User: A binder for a small protein rich in hydrophobic strands has to bury greasy side chains without stranding polar backbone groups. How does a nanobody manage that against the carbon storage regulator of Gammaproteobacteria?

Target: MLIISRKDAESIVIRPSDDVDPQTTLADLFQDGPIEITVFSAGGSRVKMGVQAPSQLSIWRKDAQDDVAA

Starting nanobody: QVQLVESGGGLVQAGGSLRLSCAASGLIFSRYPMGWFRQAPGKEREFVAAIDVDGDTFYADSVKGRFTISRDNSKNTQYLQMNSLKPEDTAVYYCAALRPYGGKGTGGPDYWGQGTQVTVSS

Co-folded model of the target and the binder:
């Protein structure tokens, strides 16, 4: 589970990991469960959430200006 | 090797309090968001609380106002203060180290403790 806080104009990006076989079926991709996003707090200037996803997907922060994946 | 070791569990009467501790080793503690999960018999493991590297806290609705998570980076330790305990809080409580960055998805925390039993009697 990744803990993420986002404000206006910020995003979470979820995409296939670089090492995913292009012939992977949807059933295989999600065999360990769904993408699940849980909101912990929506008050104030930021939304606080937990993100769970299959290991064959990658989760990244995307900011409005200059942050690359890290 | 990463190790998370819980302590402070036990038997307590309803309305009572307990303080759980989790000592971490084998990781740079200040870089990890930390959390607590619990599992009651016959139920799925559920999120209880988390604290990020900046000290922001997150709580499940069922524990808000009763439980307080904290961390002490100088001791590589996180804490869960549990007040106003109810029989429904009876579970094994697990310390967890959460994912500090984006990258490959995961169904749960990067590391788990072995758990400590909390039993709340009426």
């Amino acid at each position: 589970m990744l803990i993420i806080s986002r404000k206006d104009a910020e995003s979470i990006v979820i995409r296939p990991s670089d090492d995913v076989d292009p012939q992977t079926t949807l059933a295989d991709l999600f065999q360990d469960g769904p993408i699940e996003i849980t909101v912990f707090s929506a008050g104030g200037s930021r939304v606080k959430m937990g993100v769970q996803a299959p290991s064959q997907l990658s989760i990244w922060r995307k900011d409005a200006q200059d942050d690359v994946a890290a | 090797q990463v190790q998370l070791v819980e302590s402070g569990g036990g038997l307590v009467q309803a309305g009572g309090s307990l303080r759980l501790s989790c000592a971490a080793s084998g990781l740079i503690f200040s870089r990890y968001p930390m959390g607590w999960f619990r599992q009651a018999p016959g139920k799925e493991r559920e999120f209880v609380a988390a604290i990020d590297v900046d000290g922001d806290t997150f709580y499940a609705d069922s524990v808000k106002g009763r439980f307080t998570i904290s961390r002490d980076n100088s001791k590589n330790t996180q804490y869960l203060q549990m007040n106003s305990l109810k029989p429904e809080d009876t579970a094994v409580y697990y310390c967890a180290a959460l994912r500090p960055y984006g990258g490959k998805g995961t169904g749960g925390p990067d590391y788990w403790g072995q758990g400590t039993q909390v039993t709340v009697s009426s």

Reply: It needs side chains that fit the surface and partners for any hydrogen-bonding groups it buries. All structures and outcomes here are a model's predictions, with no laboratory measurement behind them. Each design is compared with the parent, the best so far, and numbering is sequential along each chain, not by an antibody scheme. At the start, the model cannot place the nanobody reliably.

User: What does p.Lys104Ser do in the nanobody's CDR3, where the lysine has no known partner?

Reply: It ranks about the same, so the parent stays. Removing this long, charged side chain leaves the binding position unresolved.

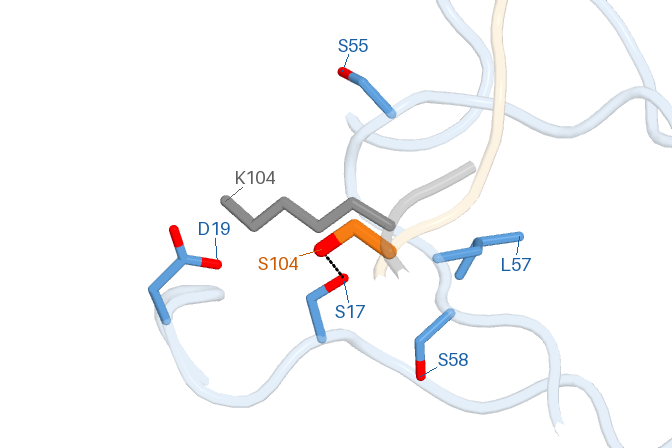
Position 104 in p.Lys104Ser near target Ser17, Asp19 and Ser55, with the old side chain gray, the new one orange and target residues blue. The close-ups each come from a single predicted structure, whose polar contacts are dashed; the text goes by what most predictions agree on, which may be fewer bonds.

User: And p.Gly102Ser, at another unplaced CDR3 residue?

Reply: The ranking is essentially unchanged. There is still no dependable complex to interpret, and glycine stays.

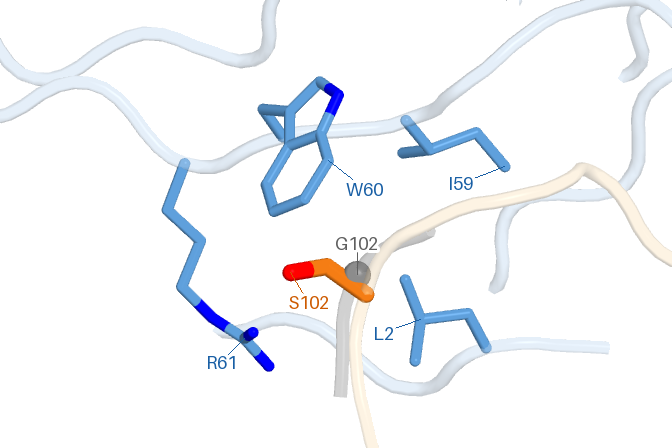
The p.Gly102Ser site with target Leu2, Ile59, Trp60 and Arg61.

User: What about p.Tyr101Thr/p.Lys104Ser/p.Pro109Gln, all in that same loop?

Reply: This design is more likely to bind, by the model, and becomes the parent. A defined interface appears: Thr101 rests against target Leu2 and Arg61, Ser104 grazes target Asp18, and Gln109 finds no lasting partner. Threonine may fit where tyrosine is too bulky, but the credit belongs to the set. We know only that Ser104 alone makes little difference.

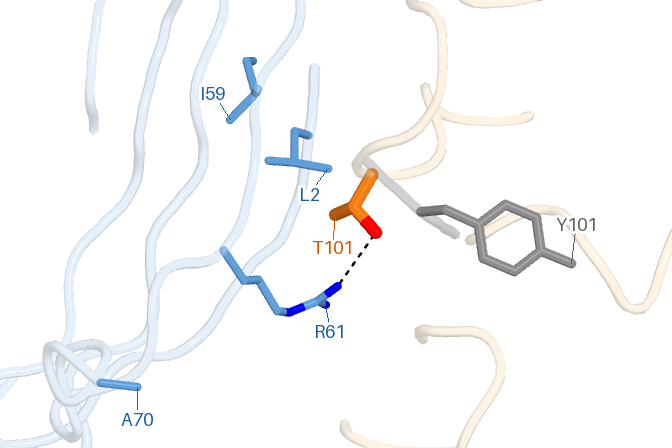
The p.Tyr101Thr site with target Leu2, Ile59, Arg61 and Ala70.

User: Gly102 now forms a backbone hydrogen bond with target Ile59. How does p.Gly102Pro fare?

Reply: It is predicted to be tolerated, without displacing the parent. The Ile59 bond goes, as does one from nanobody Arg99 to the backbone of target Pro54, but proline lies against target Trp60. That packing may offset the losses.

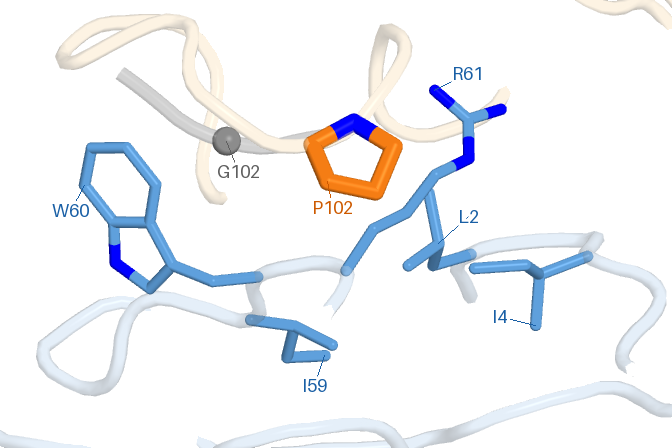
The p.Gly102Pro site with target Leu2, Ile4, Ile59, Trp60 and Arg61.

User: Asp110 in CDR3 hydrogen-bonds to the backbone of target Met1. What comes of p.Asp110Glu?

Reply: A predicted gain, and it is carried forward. Glutamate keeps that bond, although nanobody Arg99 stops packing against target Ile59. The extra methylene may let the carboxylate reach the target's amino terminus with less strain.

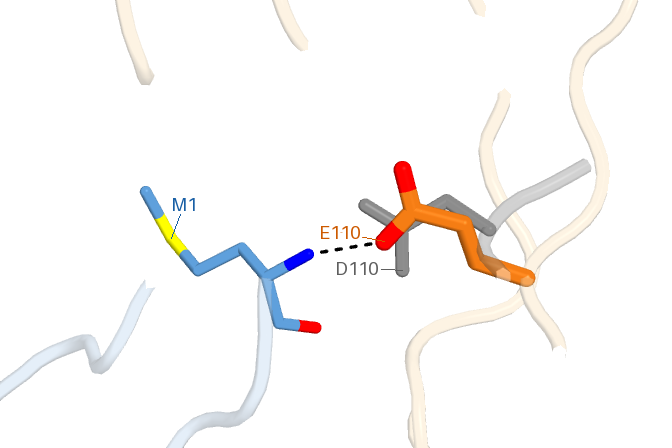
The p.Asp110Glu site beside target Met1.

User: Gly103 in CDR3 only brushes target Trp60. Does p.Gly103Ala matter?

Reply: The predicted effect is neutral, and the parent stands. Alanine skims target Ser58 instead, so its methyl group seems to find little to bury against.

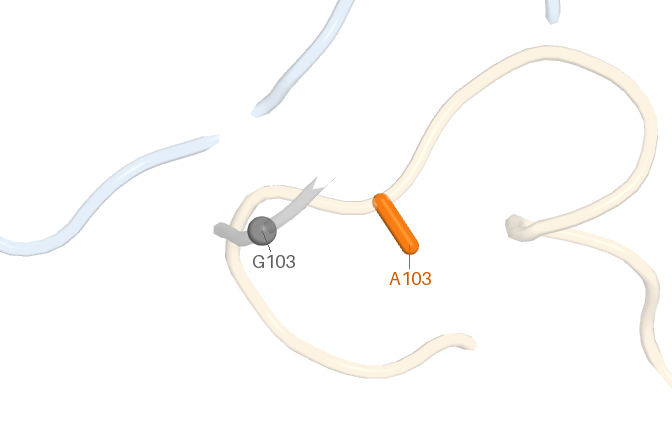
The p.Gly103Ala site, with the old binder laid onto the new pose and no target residue close enough to draw.

User: Take p.Tyr59Ser/p.Leu98Trp/p.Gly103Glu. Tyr59 in CDR2 lightly touches target Phe40, Leu98 in CDR3 sits against target Ile3, and Gly103 grazes Trp60.

Reply: It ranks far worse and is dropped. The model no longer settles on a complex. Tryptophan could crowd Ile3, but the lost aromatic ring or the added charge could also be responsible.

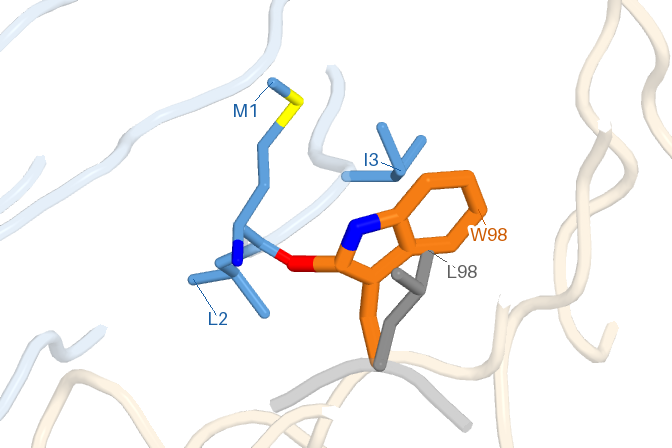
The p.Leu98Trp site with target Met1, Leu2 and Ile3.

User: What about p.Gly102Leu, at the glycine bonded to target Ile59?

Reply: It is expected to reduce affinity, so glycine stays. Leucine holds no consistent contact, and nanobody Arg99 loses its packing against target Leu2. Unlike proline, leucine apparently offers nothing in exchange for the backbone bond.

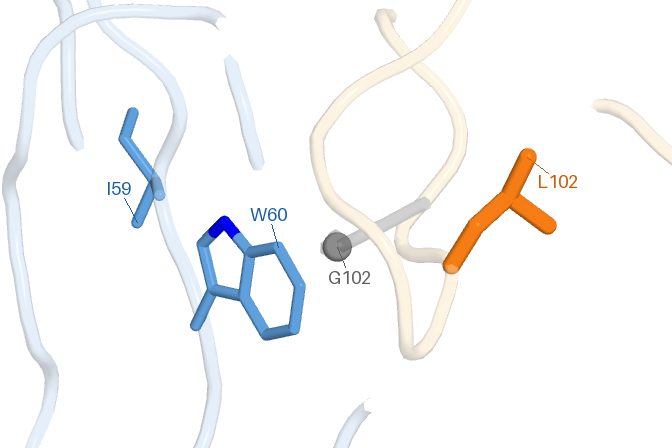
The p.Gly102Leu site with target Ile59 and Trp60.

User: Asp52 in CDR2 makes glancing contact with target Ile3. What happens with p.Asp52Val?

Reply: It ranks worse and is set aside. Valine does pack against Ile3, but the nanobody shifts. Its Arg99 gains contact with target Met1, and its Gly103 a backbone hydrogen bond to target Arg61. Meanwhile, nanobody Pro33 leaves Ile3, Phe58 leaves Ile4, and Thr57 loses its backbone bond to Lys48. One new hydrophobic contact seems to come at the cost of a better overall fit.

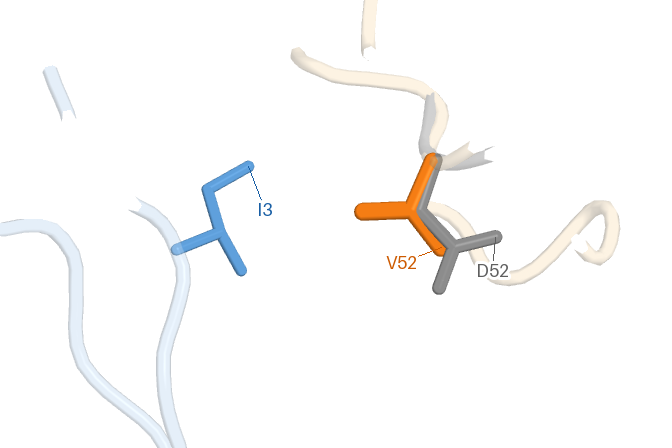
The p.Asp52Val site with target Ile3, the old binder laid onto the new pose.

User: Ala50 in CDR2 also lies against target Ile3. What of p.Ala50Trp?

Reply: A large predicted loss, so alanine stays. No reliable binding position remains. A space that suits a methyl group probably cannot hold an indole ring.

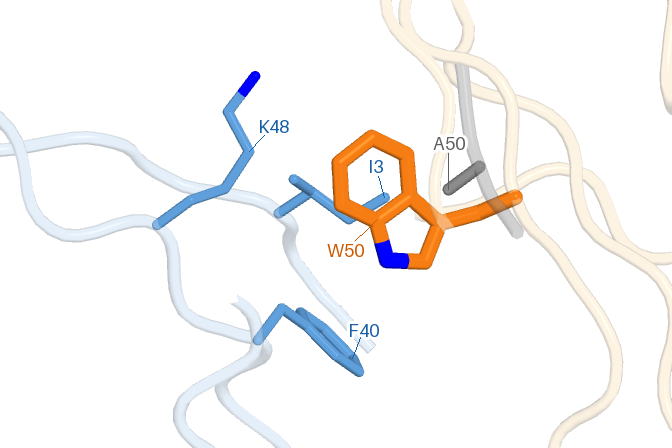
The p.Ala50Trp site with target Ile3, Phe40 and Lys48.

User: How does p.Gly102Thr compare with the glycine and its bond to target Ile59?

Reply: It is less likely to bind, by the model, and is not kept. Threonine has no stable partner, though nanobody Ser104 now meets target Trp60. Both polar threonine and nonpolar leucine lose the bond, which suggests that backbone shape matters more here than polarity.

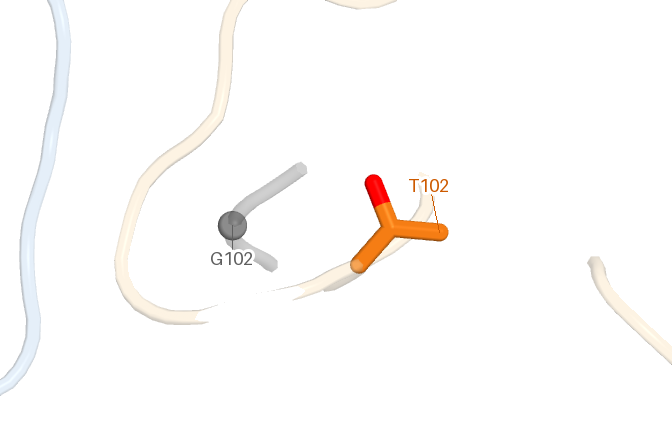
The p.Gly102Thr site, with the old binder laid onto the new pose and no target residue within drawing range.

User: Pro33 in CDR1 is another neighbor of target Ile3. What does p.Pro33Arg do?

Reply: It is predicted to be severely damaging, and proline stays. The complex becomes uncertain, plausibly because a long, charged side chain suits this snug hydrophobic spot poorly.

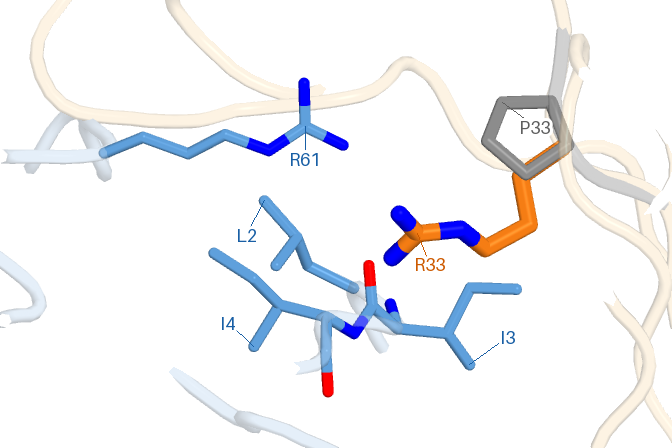
The p.Pro33Arg variant laid onto the earlier pose, with target Leu2, Ile3, Ile4 and Arg61.

User: And p.Glu110Ala, at the residue bonded to the backbone of target Met1?

Reply: That is expected to reduce affinity sharply, so glutamate remains. The model loses track of where the nanobody sits. Aspartate and glutamate both make the bond and alanine's side chain cannot, so the carboxylate looks like an anchor.

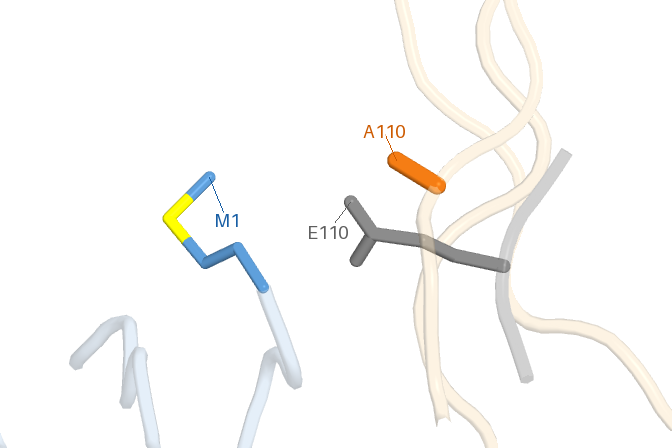
The p.Glu110Ala site beside target Met1.

User: Leu98 rests on target Ile3. What follows from p.Leu98Met?

Reply: It is expected to enhance affinity and gives the new parent. Methionine keeps Ile3 and also reaches target Met1. Its flexible, unbranched chain probably lets it follow the surface across both.

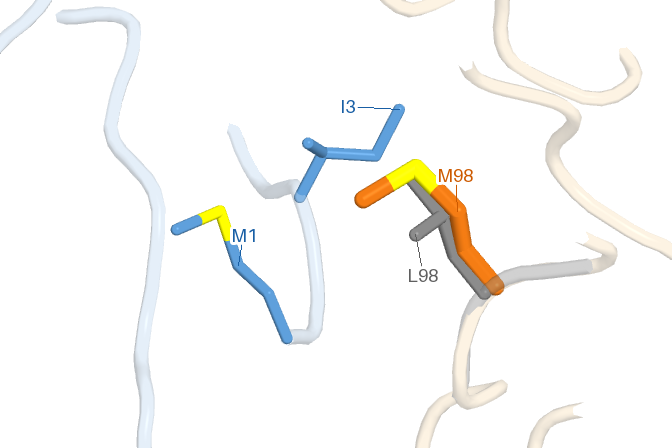
The p.Leu98Met site with target Met1 and Ile3.

User: Consider p.Ala50Val/p.Arg99Gly/p.Thr106Leu. Ala50 contacts target Ile3, and Thr106 in CDR3 has no regular partner. Arg99 pairs backbones with target Met1, lies against Leu2, and hydrogen-bonds to the backbones of Ala53, Pro54 and Leu57.

Reply: The design ranks far worse and is discarded, with no trustworthy complex left. Losing arginine's network is a natural suspect, but valine may also crowd Ile3, and none of these substitutions is isolated.

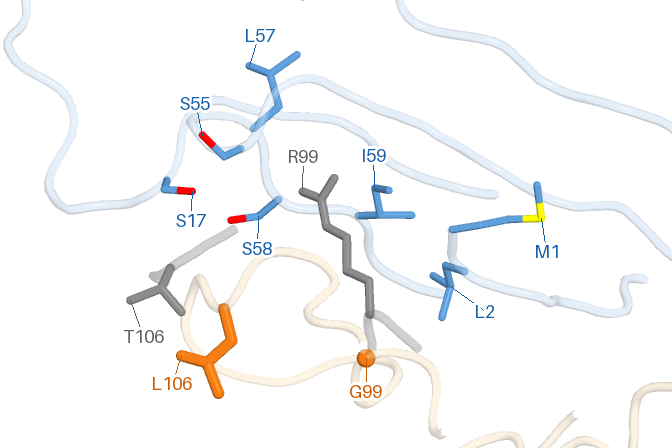
The p.Arg99Gly/p.Thr106Leu sites with target Met1, Leu2, Ser17, Ser55, Leu57, Ser58 and Ile59.

User: What about p.Phe58Met/p.Thr101Ser/p.Gly107Tyr? Phe58 in CDR2 contacts target Ile3, Ile4, Phe40 and Lys48. Thr101 touches target Leu2 and hydrogen-bonds to Arg61, while Gly107 in CDR3 holds no steady contact.

Reply: A heavy predicted loss, leaving the parent in place. The model cannot dock it with confidence. Giving up the phenyl ring and threonine's methyl could weaken packing, and tyrosine could distort the loop, but their shares cannot be separated.

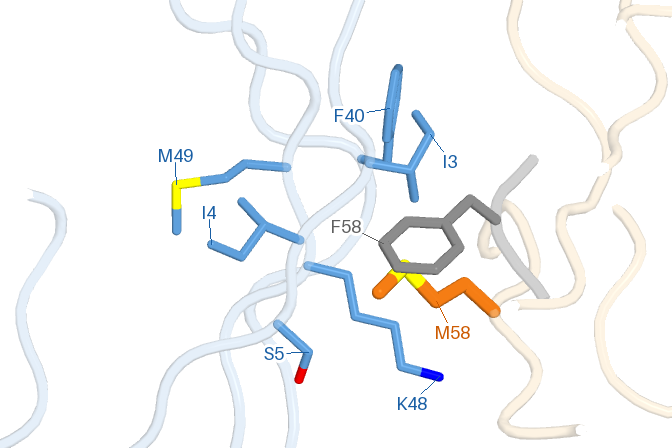
The p.Phe58Met site with target Ile3, Ile4, Ser5, Phe40, Lys48 and Met49.

User: And p.Asp52Asn/p.Arg99Ser/p.Thr101Glu? That covers the light touch on target Ile3, the arginine network, and the contacts with target Leu2 and Arg61.

Reply: It is far less likely to bind, by the model, and is not adopted. The interface is again unresolved. Both designs lacking Arg99 fare badly, consistent with an important role, though each carries other substitutions.

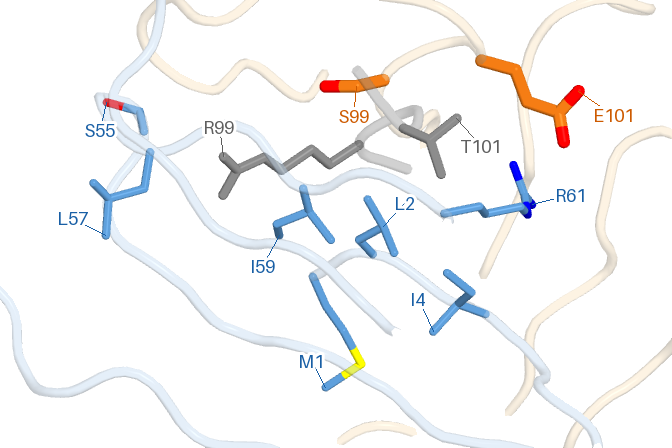
The p.Arg99Ser/p.Thr101Glu variant laid onto the earlier pose, with target Met1, Leu2, Ile4, Ser55, Leu57, Ile59 and Arg61.

User: Pro100 in CDR3 just brushes target Leu2. How does p.Pro100Met do?

Reply: It is predicted to be advantageous and is kept. Methionine touches Leu2 only lightly too, so the contacts do not explain the gain. Removing proline's ring might relax the loop.

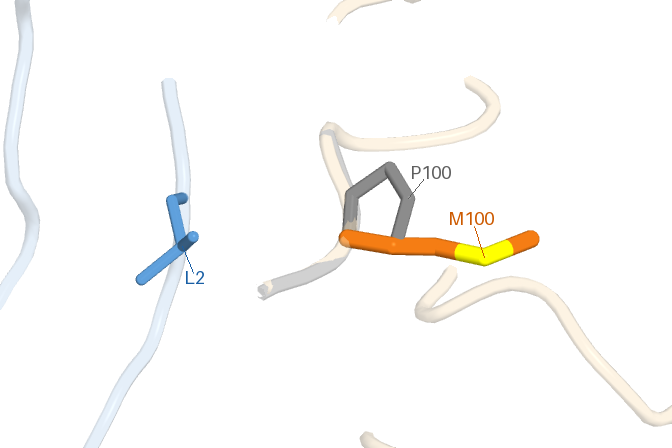
The p.Pro100Met site beside target Leu2.

User: Which design comes out best overall?

Reply: That one, carrying p.Leu98Met/p.Pro100Met/p.Tyr101Thr/p.Lys104Ser/p.Pro109Gln/p.Asp110Glu. It ranks far better than the start and has a confidently predicted interface.

Final nanobody: QVQLVESGGGLVQAGGSLRLSCAASGLIFSRYPMGWFRQAPGKEREFVAAIDVDGDTFYADSVKGRFTISRDNSKNTQYLQMNSLKPEDTAVYYCAAMRMTGGSGTGGQEYWGQGTQVTVSS

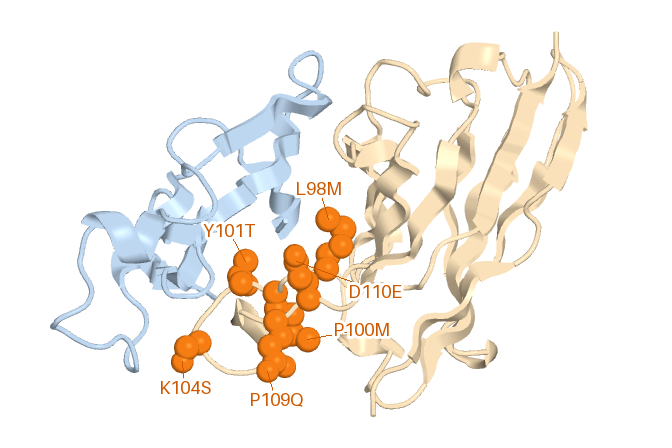
The final complex, with the target pale blue, the nanobody pale orange and side chains that differ from the start as orange spheres.

User: So what does this target want from a binder?

Reply: The predictions favor a close hydrophobic fit around target Met1 and Ile3. Compact Pro33 and Ala50 meet Ile3, flexible Met98 spans both, and framework Phe37 and Phe47 cover Met1. Nanobody Phe58 extends this patch to target Ile4, Phe40 and Lys48. At its edge, nanobody Asp56 forms a salt bridge with Lys48, Thr57 bonds to Lys48 through its backbone, and Lys64 bonds to the backbone of Phe40.

They also favor partners for the target's exposed backbone: a carboxylate at nanobody position 110, preferably glutamate, for Met1; Arg99 for Met1, Ala53, Pro54 and Leu57; and Gly102 for Ile59, though proline is tolerated there. Between Arg99 and Gly102, the favored loop has Met100, then small Thr101 against target Leu2.

They disfavor bulk at 50, arginine at 33, valine at 52, leucine or threonine at 102, and removal of the acid at 110. Replacing Arg99 or Phe58 also looks risky, although that evidence comes only from combined substitutions.